# Designing a nanobody against a Nocardia toxin

The target is a PemK-like, MazF-like toxin of a type II toxin-antitoxin system from Nocardia.

Target sequence: MKTFTTAKNVWLAVGQLWTDIYRDGTRVLLVTDFAEPTTDAKGRARCQVSYRVVVRDGAQTTSARVQRIDADRLADPKLYALVTDPKLLAWVRGVQA

Starting nanobody, numbered sequentially along its chain: EVQLVESGGGLVQPGGSLRLSCAASDYTLSTYAIGWYRQAPGKGREFVAAITRRGTTFYADSVKGRFTISRDNSKNTVYLQMNSLRAEDTAVYYCAAKRHLFTDSAYWGQGTQVTVSS

The two are predicted to dock like this:
């Protein structure tokens, strides 16, 4: 299982579900892959995270479109949060199973 | 601390309707996403419907087309309109107020009983 830990110690892993709290939780993003990490000029690890949108605007989606986001942006607590409600996890995962 | 009160439960025949209400006693619900959950005897609590702060709605597959969630900010209340009720809808129904819909941090109400029986 591929993982990446951000410079601020946020652990990211394939299979995680994240919601866009800056957009009122209208999307849920499934992490599908990580690009090869790089190191910036200040020695900080950087990584692009591949994801699919699996919930959009109140509905599950089966879109195959892969999108990418910087790991530090996905890990920004002002923008995204990990999906942790077990009842809603079952609802989201029912489509993905 | 947010205190939530559900109301509107009762006994109803199959095919009937009920409207549940979720109200807060001491501040504005409009800053929260509101979810409805239910728990039948001997089962875990399951998701029913939710509405975000901006009004986006979510429904479990088992209730789509029959249940409608809405909010009325002038009354500080969220409603669950339940139509075409079936015996399998029998449960205690809970509302939950969350800062963000998909997180596990919630304020819960006490529950209201819905019984669908001939």
């Amino acid at each position: 299982m591929k993982t990446f830990t951000t410079a601020k110690n946020v652990w990211l892993a394939v299979g995680q579900l994240w919601t866009d709290i800056y957009r009122d939780g209208t999307r849920v993003l499934l992490v599908t892959d990580f690009a090869e990490p790089t190191t910036d000029a200040k020695g900080r690890a950087r990584c692009q995270v591949s994801y699919r949108v699996v919930v959009r605007d109140g509905a599950q989606t089966t879109s195959a479109r892969v999108q990418r986001i910087d790991a530090d942006r996905l890990a920004d607590p002002k923008l995204y949060a990990l999906v942790t409600d077990p009842k809603l996890l079952a609802w989201v995962r029912g489509v993905q199973a | 601390e947010v205190q939530l009160v559900e109301s509107g439960g009762g006994l109803v025949q199959p095919g009937g309707s009920l409207r549940l209400s979720c109200a807060a006693s001491d501040y504005t619900l409009s800053t929260y996403a509101i979810g409805w959950y239910r728990q039948a005897p001997g089962k875990g609590r399951e998701f029913v419907a939710a509405i975000t702060r901006r009004g986006t709605t979510f429904y479990a597959d088992s209730v789509k087309g029959r249940f409608t969630i809405s909010r009325d900010n002038s009354k500080n209340t969220v409603y669950l309109q339940m139509n075409s009720l079936r015996a399998e809808d029998t449960a205690v129904y809970y509302c939950a107020a969350k800062r963000h819909l998909f997180t596990d941090s919630a304020y819960w109400g006490q529950g209201t009983q819905v019984t669908v029986s001939s």

All structures and outcomes here are computed predictions, untested by experiment.

## Step 1

The first variant is p.Arg53Asn + p.Thr103Tyr. In the binder's CDR2, Arg53 forms a salt bridge and a backbone hydrogen bond with target Asp24, while CDR3's Thr103 grazes target Ala81, Leu82, Thr84 and Asp85.

For predicted binding, the pair is strongly detrimental. No reliable complex emerges, perhaps because the salt bridge is gone or tyrosine is too bulky. The starting design remains the parent, the best design so far.

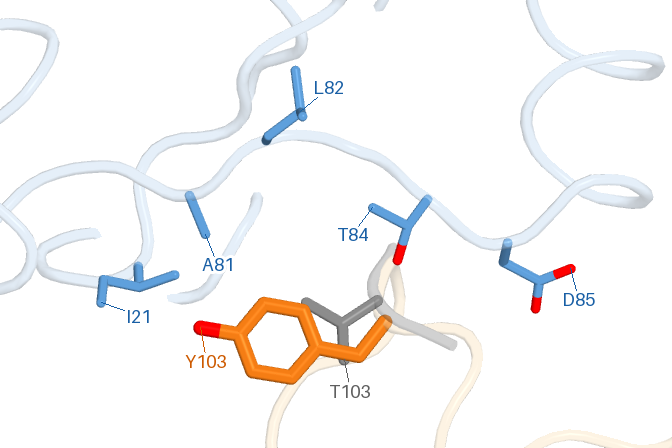
Binder p.Thr103Tyr, with the old side chain gray, the new one orange and target residues, including Ala81, Leu82 and Thr84, blue. In every panel, a dashed line is a polar contact in that particular model; only those that persist from model to model count as bonds in the text.

## Step 2

Next comes p.Arg54Thr + p.Phe58Tyr + p.Tyr59Phe + p.Thr103Arg. In CDR2, Arg54 and Tyr59 make backbone hydrogen bonds to target Asp24 and Trp91 respectively, and Phe58 rests against target Val55, Gly58 and Trp91. Binder Thr103 makes only glancing contact.

The change is predicted to enhance affinity, and this variant becomes the parent. Arg103 now lies against target Ala81 and hydrogen-bonds to the Leu82 backbone, while Tyr58 bonds to the backbone of target Gly25. Binder positions 54 and 59 keep their backbone bonds, though Thr56 loses target Thr26. Arginine's longer reach may help, but no substitution is isolated.

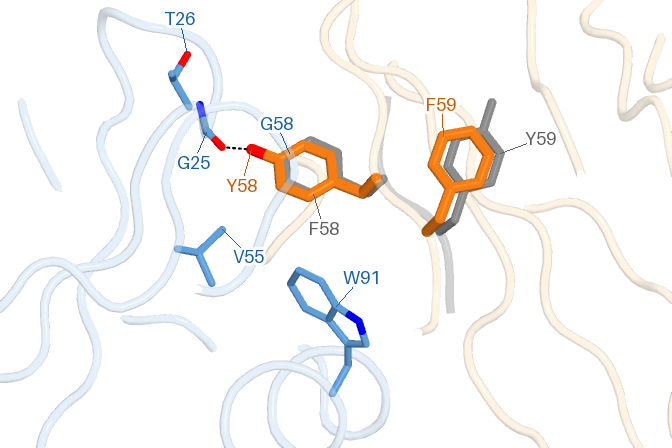
Binder p.Phe58Tyr + p.Tyr59Phe beside target Gly25, Val55, Gly58 and Trp91.

## Step 3

This step tries p.Thr56Ser + p.His100Tyr + p.Phe102Leu + p.Asp104Glu. Binder Thr56 touches target Asp57, His100 touches Ile21, and Asp104 lies along Thr84 to Pro86. CDR3's Phe102 nestles among target Thr19, Val28, Val83, Leu88, Trp91 and Val92.

Against the parent, this is modelled as a far weaker binder, with no dependable placement. Leucine may underfill that largely hydrophobic pocket, although the other substitutions could contribute.

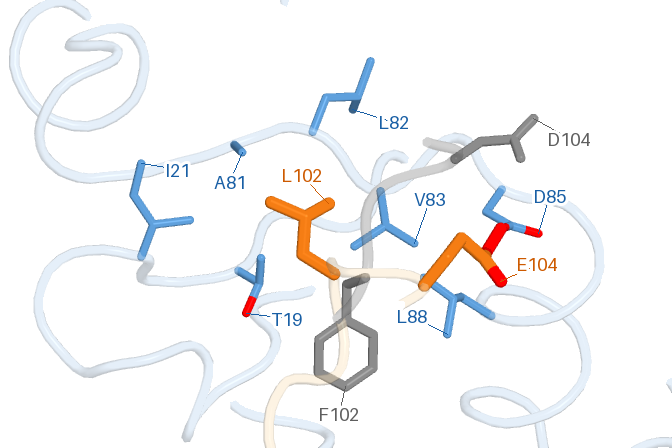
Binder p.Phe102Leu + p.Asp104Glu near target Thr19, Val83, Asp85 and Leu88.

## Step 4

In p.Thr54Ile + p.Phe59Trp + p.Phe102Gln + p.Arg103Gly, the first two binder positions make backbone bonds to target Asp24 and Trp91. Phe102 fills the pocket, and Arg103 reaches target Ala81 and Leu82.

As far as computed binding goes, the set is very harmful, leaving no trustworthy contacts to inspect. A polar amide in the pocket and a loop loosened by glycine are both plausible causes.

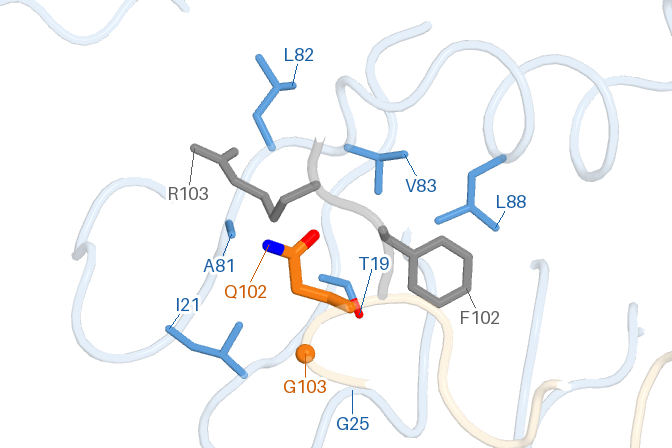
Binder p.Phe102Gln + p.Arg103Gly with target Ala81, Leu82, Val83 and Leu88.

## Step 5

The substitution p.Tyr58Phe removes the hydroxyl from binder Tyr58, which hydrogen-bonds to target Gly25 and contacts Val55, Gly58 and Trp91.

This reversion raises predicted affinity and is carried forward. The ring keeps target Gly58 and Trp91 and trades Val55 for Thr26. Binder Thr56 regains target Thr26, and Thr54 takes over from Arg53 in leaning on target Asp24. The hydroxyl's bond may not have repaid the cost of shedding water, and the gain in step 2 probably came from its other substitutions.

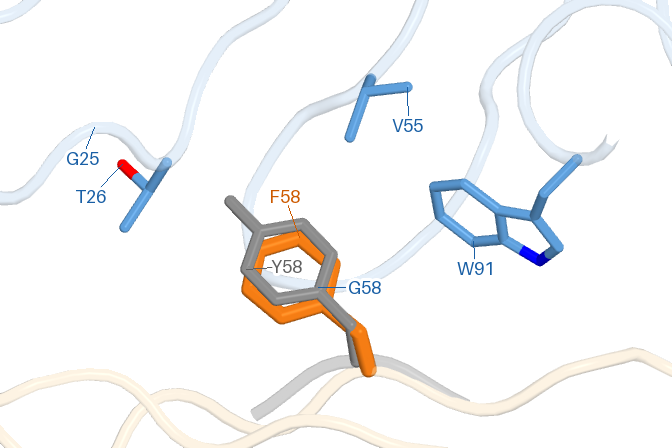
Binder p.Tyr58Phe among target Gly25, Thr26, Val55, Gly58 and Trp91.

## Step 6

The variant p.Thr54Arg + p.Thr56Ser + p.His100Phe + p.Leu101Phe alters both loops. Binder Thr54 hydrogen-bonds to target Asp24 and Thr56 meets Thr26 and Asp57, while His100 and Leu101 touch target Ile21 and Leu88 respectively.

It is expected to bind much more weakly than the parent. Its position is too uncertain for contacts to explain why.

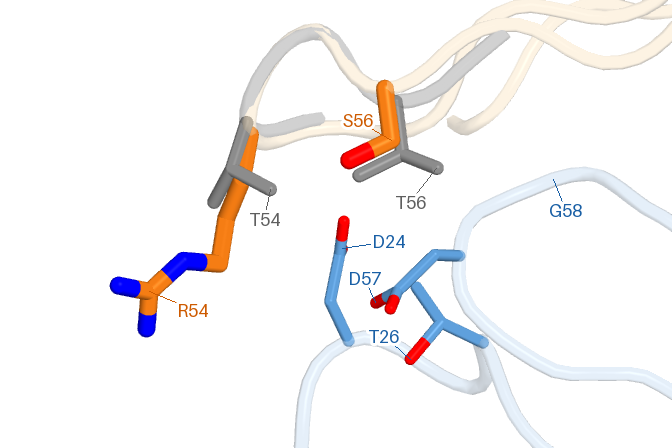
Binder p.Thr54Arg + p.Thr56Ser, overlaid on the parent's pose, near target Asp24, Thr26 and Asp57.

## Step 7

Here the substitutions are p.Phe58Met + p.Phe59Tyr + p.Lys98Phe + p.His100Tyr. Binder Phe58 and Phe59 engage target Trp91, His100 touches Ile21, and CDR3's Lys98 forms a salt bridge with target Asp85.

The combination is severely detrimental to modelled binding and yields no convincing complex. Losing the positive charge at 98 or the ring at 58 could account for this.

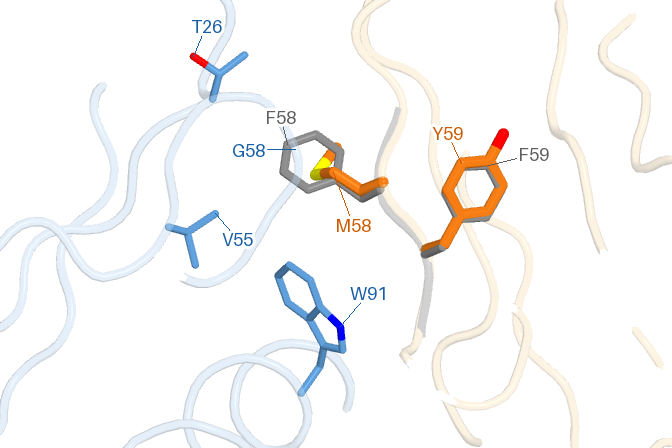
Binder p.Phe58Met + p.Phe59Tyr, placed on the parent's pose, beside target Thr26, Gly58 and Trp91.

## Step 8

With p.Phe58Leu + p.Phe102Ser + p.Arg103Pro + p.Asp104Thr, the binder changes its ring beside target Trp91 and three consecutive CDR3 residues. That stretch hydrogen-bonds to target Leu82, Thr84 and Asp85, with Phe102 pairing backbone to backbone with the last two.

Predicted affinity falls sharply, and no clear binding mode remains. Serine probably leaves the pocket empty, and proline may distort the neighbouring backbone.

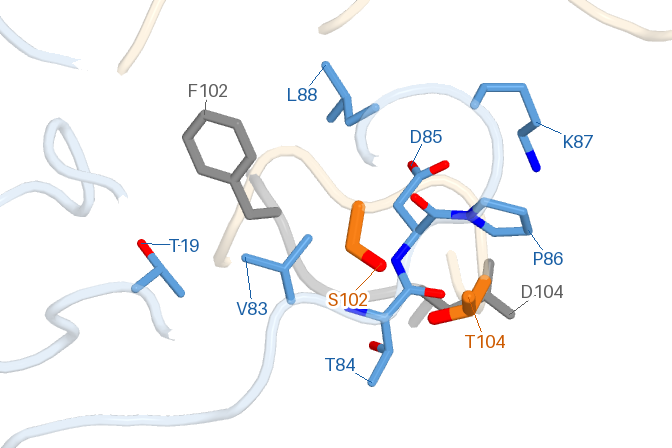
Binder p.Phe102Ser + p.Asp104Thr, superimposed on the parent's pose, with target Thr19 and Val83 through Leu88.

## Step 9

Both substitutions in p.Thr52Ser + p.Thr57Val lie in CDR2. Binder Thr52 presses against target Asp24 and hydrogen-bonds to it, while Thr57 only brushes target Gly58.

This variant is the stronger predicted binder and becomes the parent. Ser52 keeps the hydrogen bond with less bulk, Val57 stays peripheral, and Phe102 picks up target Thr26. Trimming a methyl group may let the loops settle better, though either substitution could be responsible.

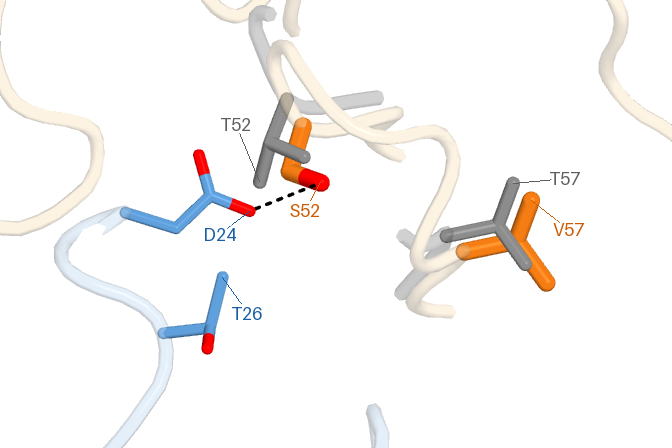
Binder p.Thr52Ser + p.Thr57Val with target Asp24 and Thr26.

## Step 10

Now comes p.Ser52Gln + p.Phe58Val + p.Arg103Gly + p.Asp104Glu. Binder Ser52, Arg103 and Asp104 hydrogen-bond to target Asp24, Leu82 and Thr84 respectively, and Phe58 sits against target Trp91.

For binding, the computed effect is heavily negative, with no credible arrangement of the two proteins. Glutamine may be too long for serine's spot, while valine and glycine remove contact surface.

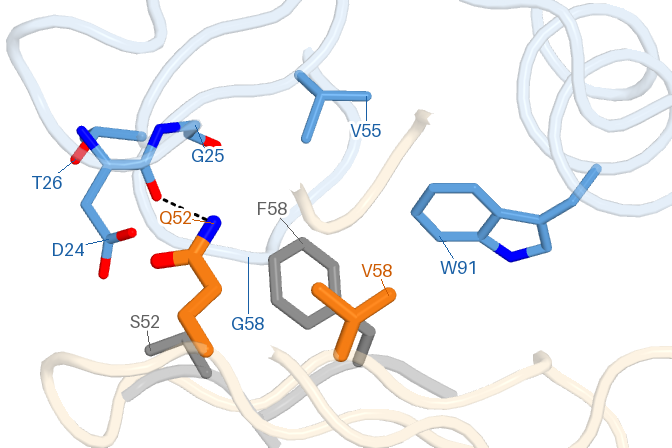
Binder p.Ser52Gln + p.Phe58Val near target Asp24, Thr26, Gly58 and Trp91.

## Step 11

On its own, p.Lys98His replaces the binder lysine that pairs with target Asp85.

The change greatly reduces predicted affinity, and the binder can no longer be placed reliably. Histidine is shorter and mostly uncharged at neutral pH, so loss of the salt bridge is the likely cause.

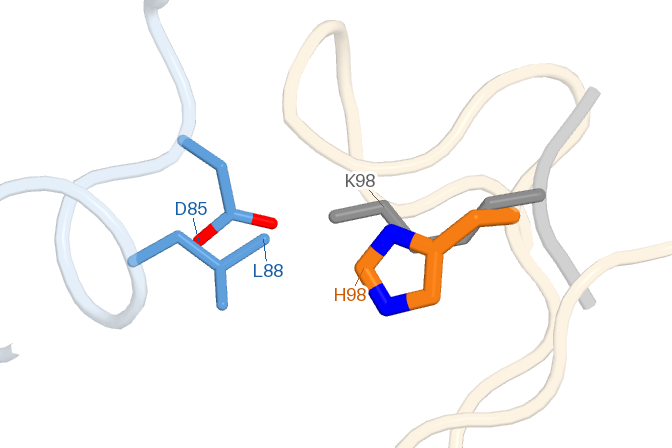
Binder p.Lys98His beside target Asp85 and Leu88.

## Step 12

The pair p.Thr54Ser + p.Phe102Thr shrinks two binder residues: Thr54, bonded to target Asp24, and Phe102, seated in the target's pocket.

Compared with the parent, this is by far the weaker binder in the prediction, with no settled geometry. Serine retains a hydroxyl, so suspicion falls mainly on the missing ring.

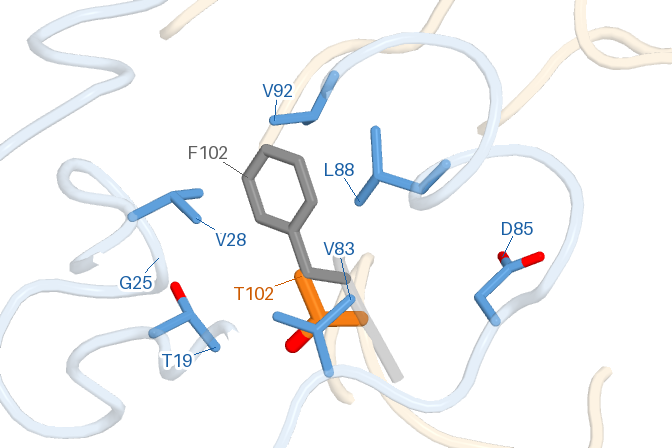
Binder p.Phe102Thr among target Thr19, Val28, Val83, Leu88 and Val92.

## Step 13

This step combines p.Thr54Val + p.Thr56Arg + p.Phe58Leu + p.Lys98Arg. In order, the old binder residues contact target Asp24, Asp57, Trp91 and Asp85.

Together they are highly detrimental to expected binding, and the interface is left undefined. Position 98 keeps its charge, but its new shape, the lost hydroxyl at 54, crowding at 56 or the lost ring at 58 could each matter.

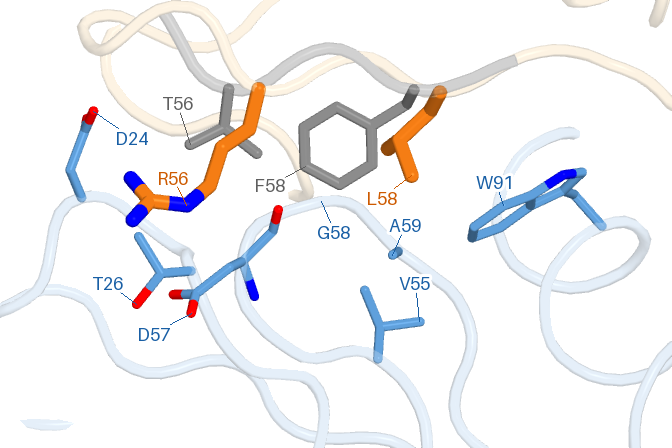
Binder p.Thr56Arg + p.Phe58Leu near target Thr26, Asp57, Gly58 and Trp91.

## Step 14

Here p.Phe102Gln appears alone. Binder Phe102 is surrounded by target Thr19, Thr26, Val28, Val83, Leu88, Trp91 and Val92.

Modelled affinity drops steeply, with no believable complex. This pocket probably needs a large nonpolar ring, a reading consistent with the variants carrying leucine, serine or threonine here.

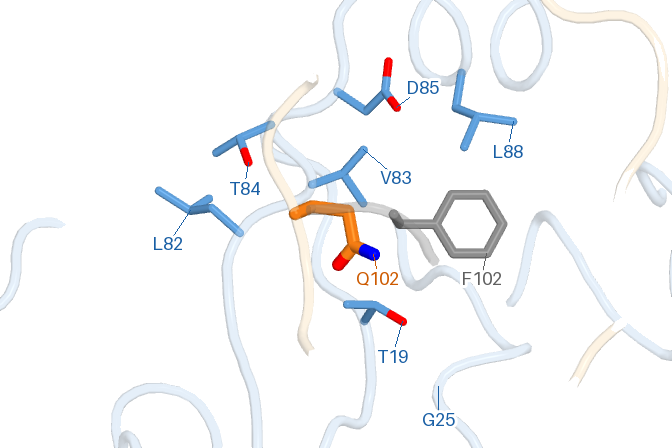
Binder p.Phe102Gln, mapped onto the parent's pose, with target Thr19, Val83 and Leu88.

## Step 15

The substitution p.Phe58Thr puts a small polar side chain where the binder's ring meets target Thr26, Gly58 and Trp91.

The variant is predicted to be a much weaker binder than the parent, and its placement is uncertain. Threonine probably cannot cover this patch. A preference for aromatic rings would also fit the tolerated tyrosine and the poorer variants containing methionine, leucine or valine.

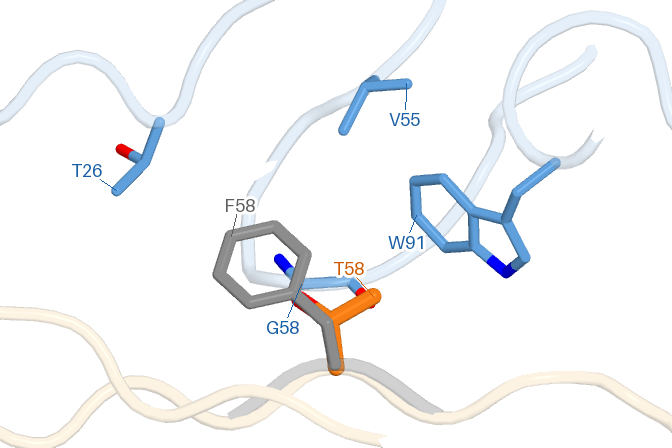
Binder p.Phe58Thr, overlaid on the parent's pose, beside target Thr26, Gly58 and Trp91.

## Step 16

In p.Asp104Tyr, the outgoing binder aspartate makes a backbone hydrogen bond to target Thr84 and sits close to the like-charged Asp85.

For predicted binding, the substitution is about neutral, so the parent stays. Tyr104 keeps the backbone bond and touches target Thr84 and Pro86, while binder Arg53 gains a backbone bond to target Asp24. Removing the charge repulsion brings no clear benefit, suggesting that this position works mainly through its backbone.

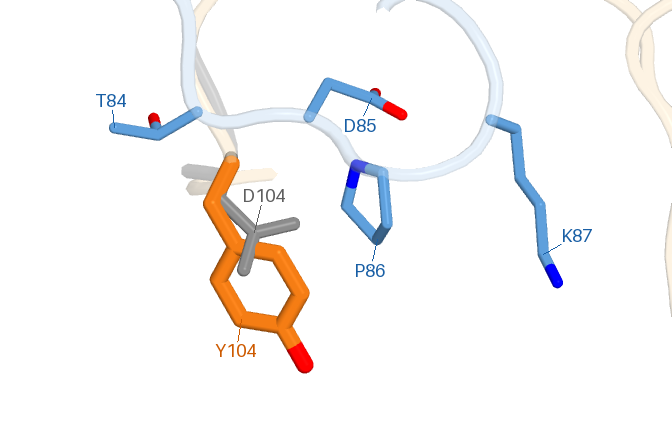
Binder p.Asp104Tyr alongside target Thr84, Asp85, Pro86 and Lys87.

## The resulting design

The best design comes from step 9 and carries p.Thr52Ser + p.Arg54Thr + p.Thr57Val + p.Tyr59Phe + p.Thr103Arg. It is predicted to bind far better than the start, with moderate confidence in its interface.

Final sequence: EVQLVESGGGLVQPGGSLRLSCAASDYTLSTYAIGWYRQAPGKGREFVAAISRTGTVFFADSVKGRFTISRDNSKNTVYLQMNSLRAEDTAVYYCAAKRHLFRDSAYWGQGTQVTVSS

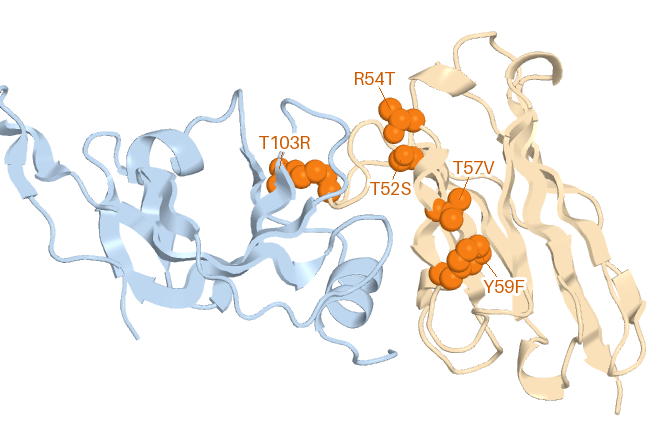
The whole final complex, with the target pale blue, the binder pale orange and side chains that differ from the start as orange spheres.

## What this target wants

The predictions most clearly favor three binder residues, each supported by a lone substitution. Phe102 fills the target's hydrophobic pocket around Val83 and Leu88, Phe58 covers the patch at target Trp91 better than tyrosine does, and Lys98 supplies a positive partner for target Asp85.

With less certainty, because these changes came in groups, they favor small hydroxyl side chains at binder positions 52 and 54 to bond with target Asp24, and arginine at 103 to reach the backbone of target Leu82. Binder positions 59 and 104 hydrogen-bond through their backbones, and 104 accepts either aspartate or tyrosine.

The changes to avoid are replacing the rings at 58 and 102 with smaller or polar side chains, and giving up the lysine at 98. Every variant that alters binder His100 or Thr56 also fares poorly, although neither position is changed alone.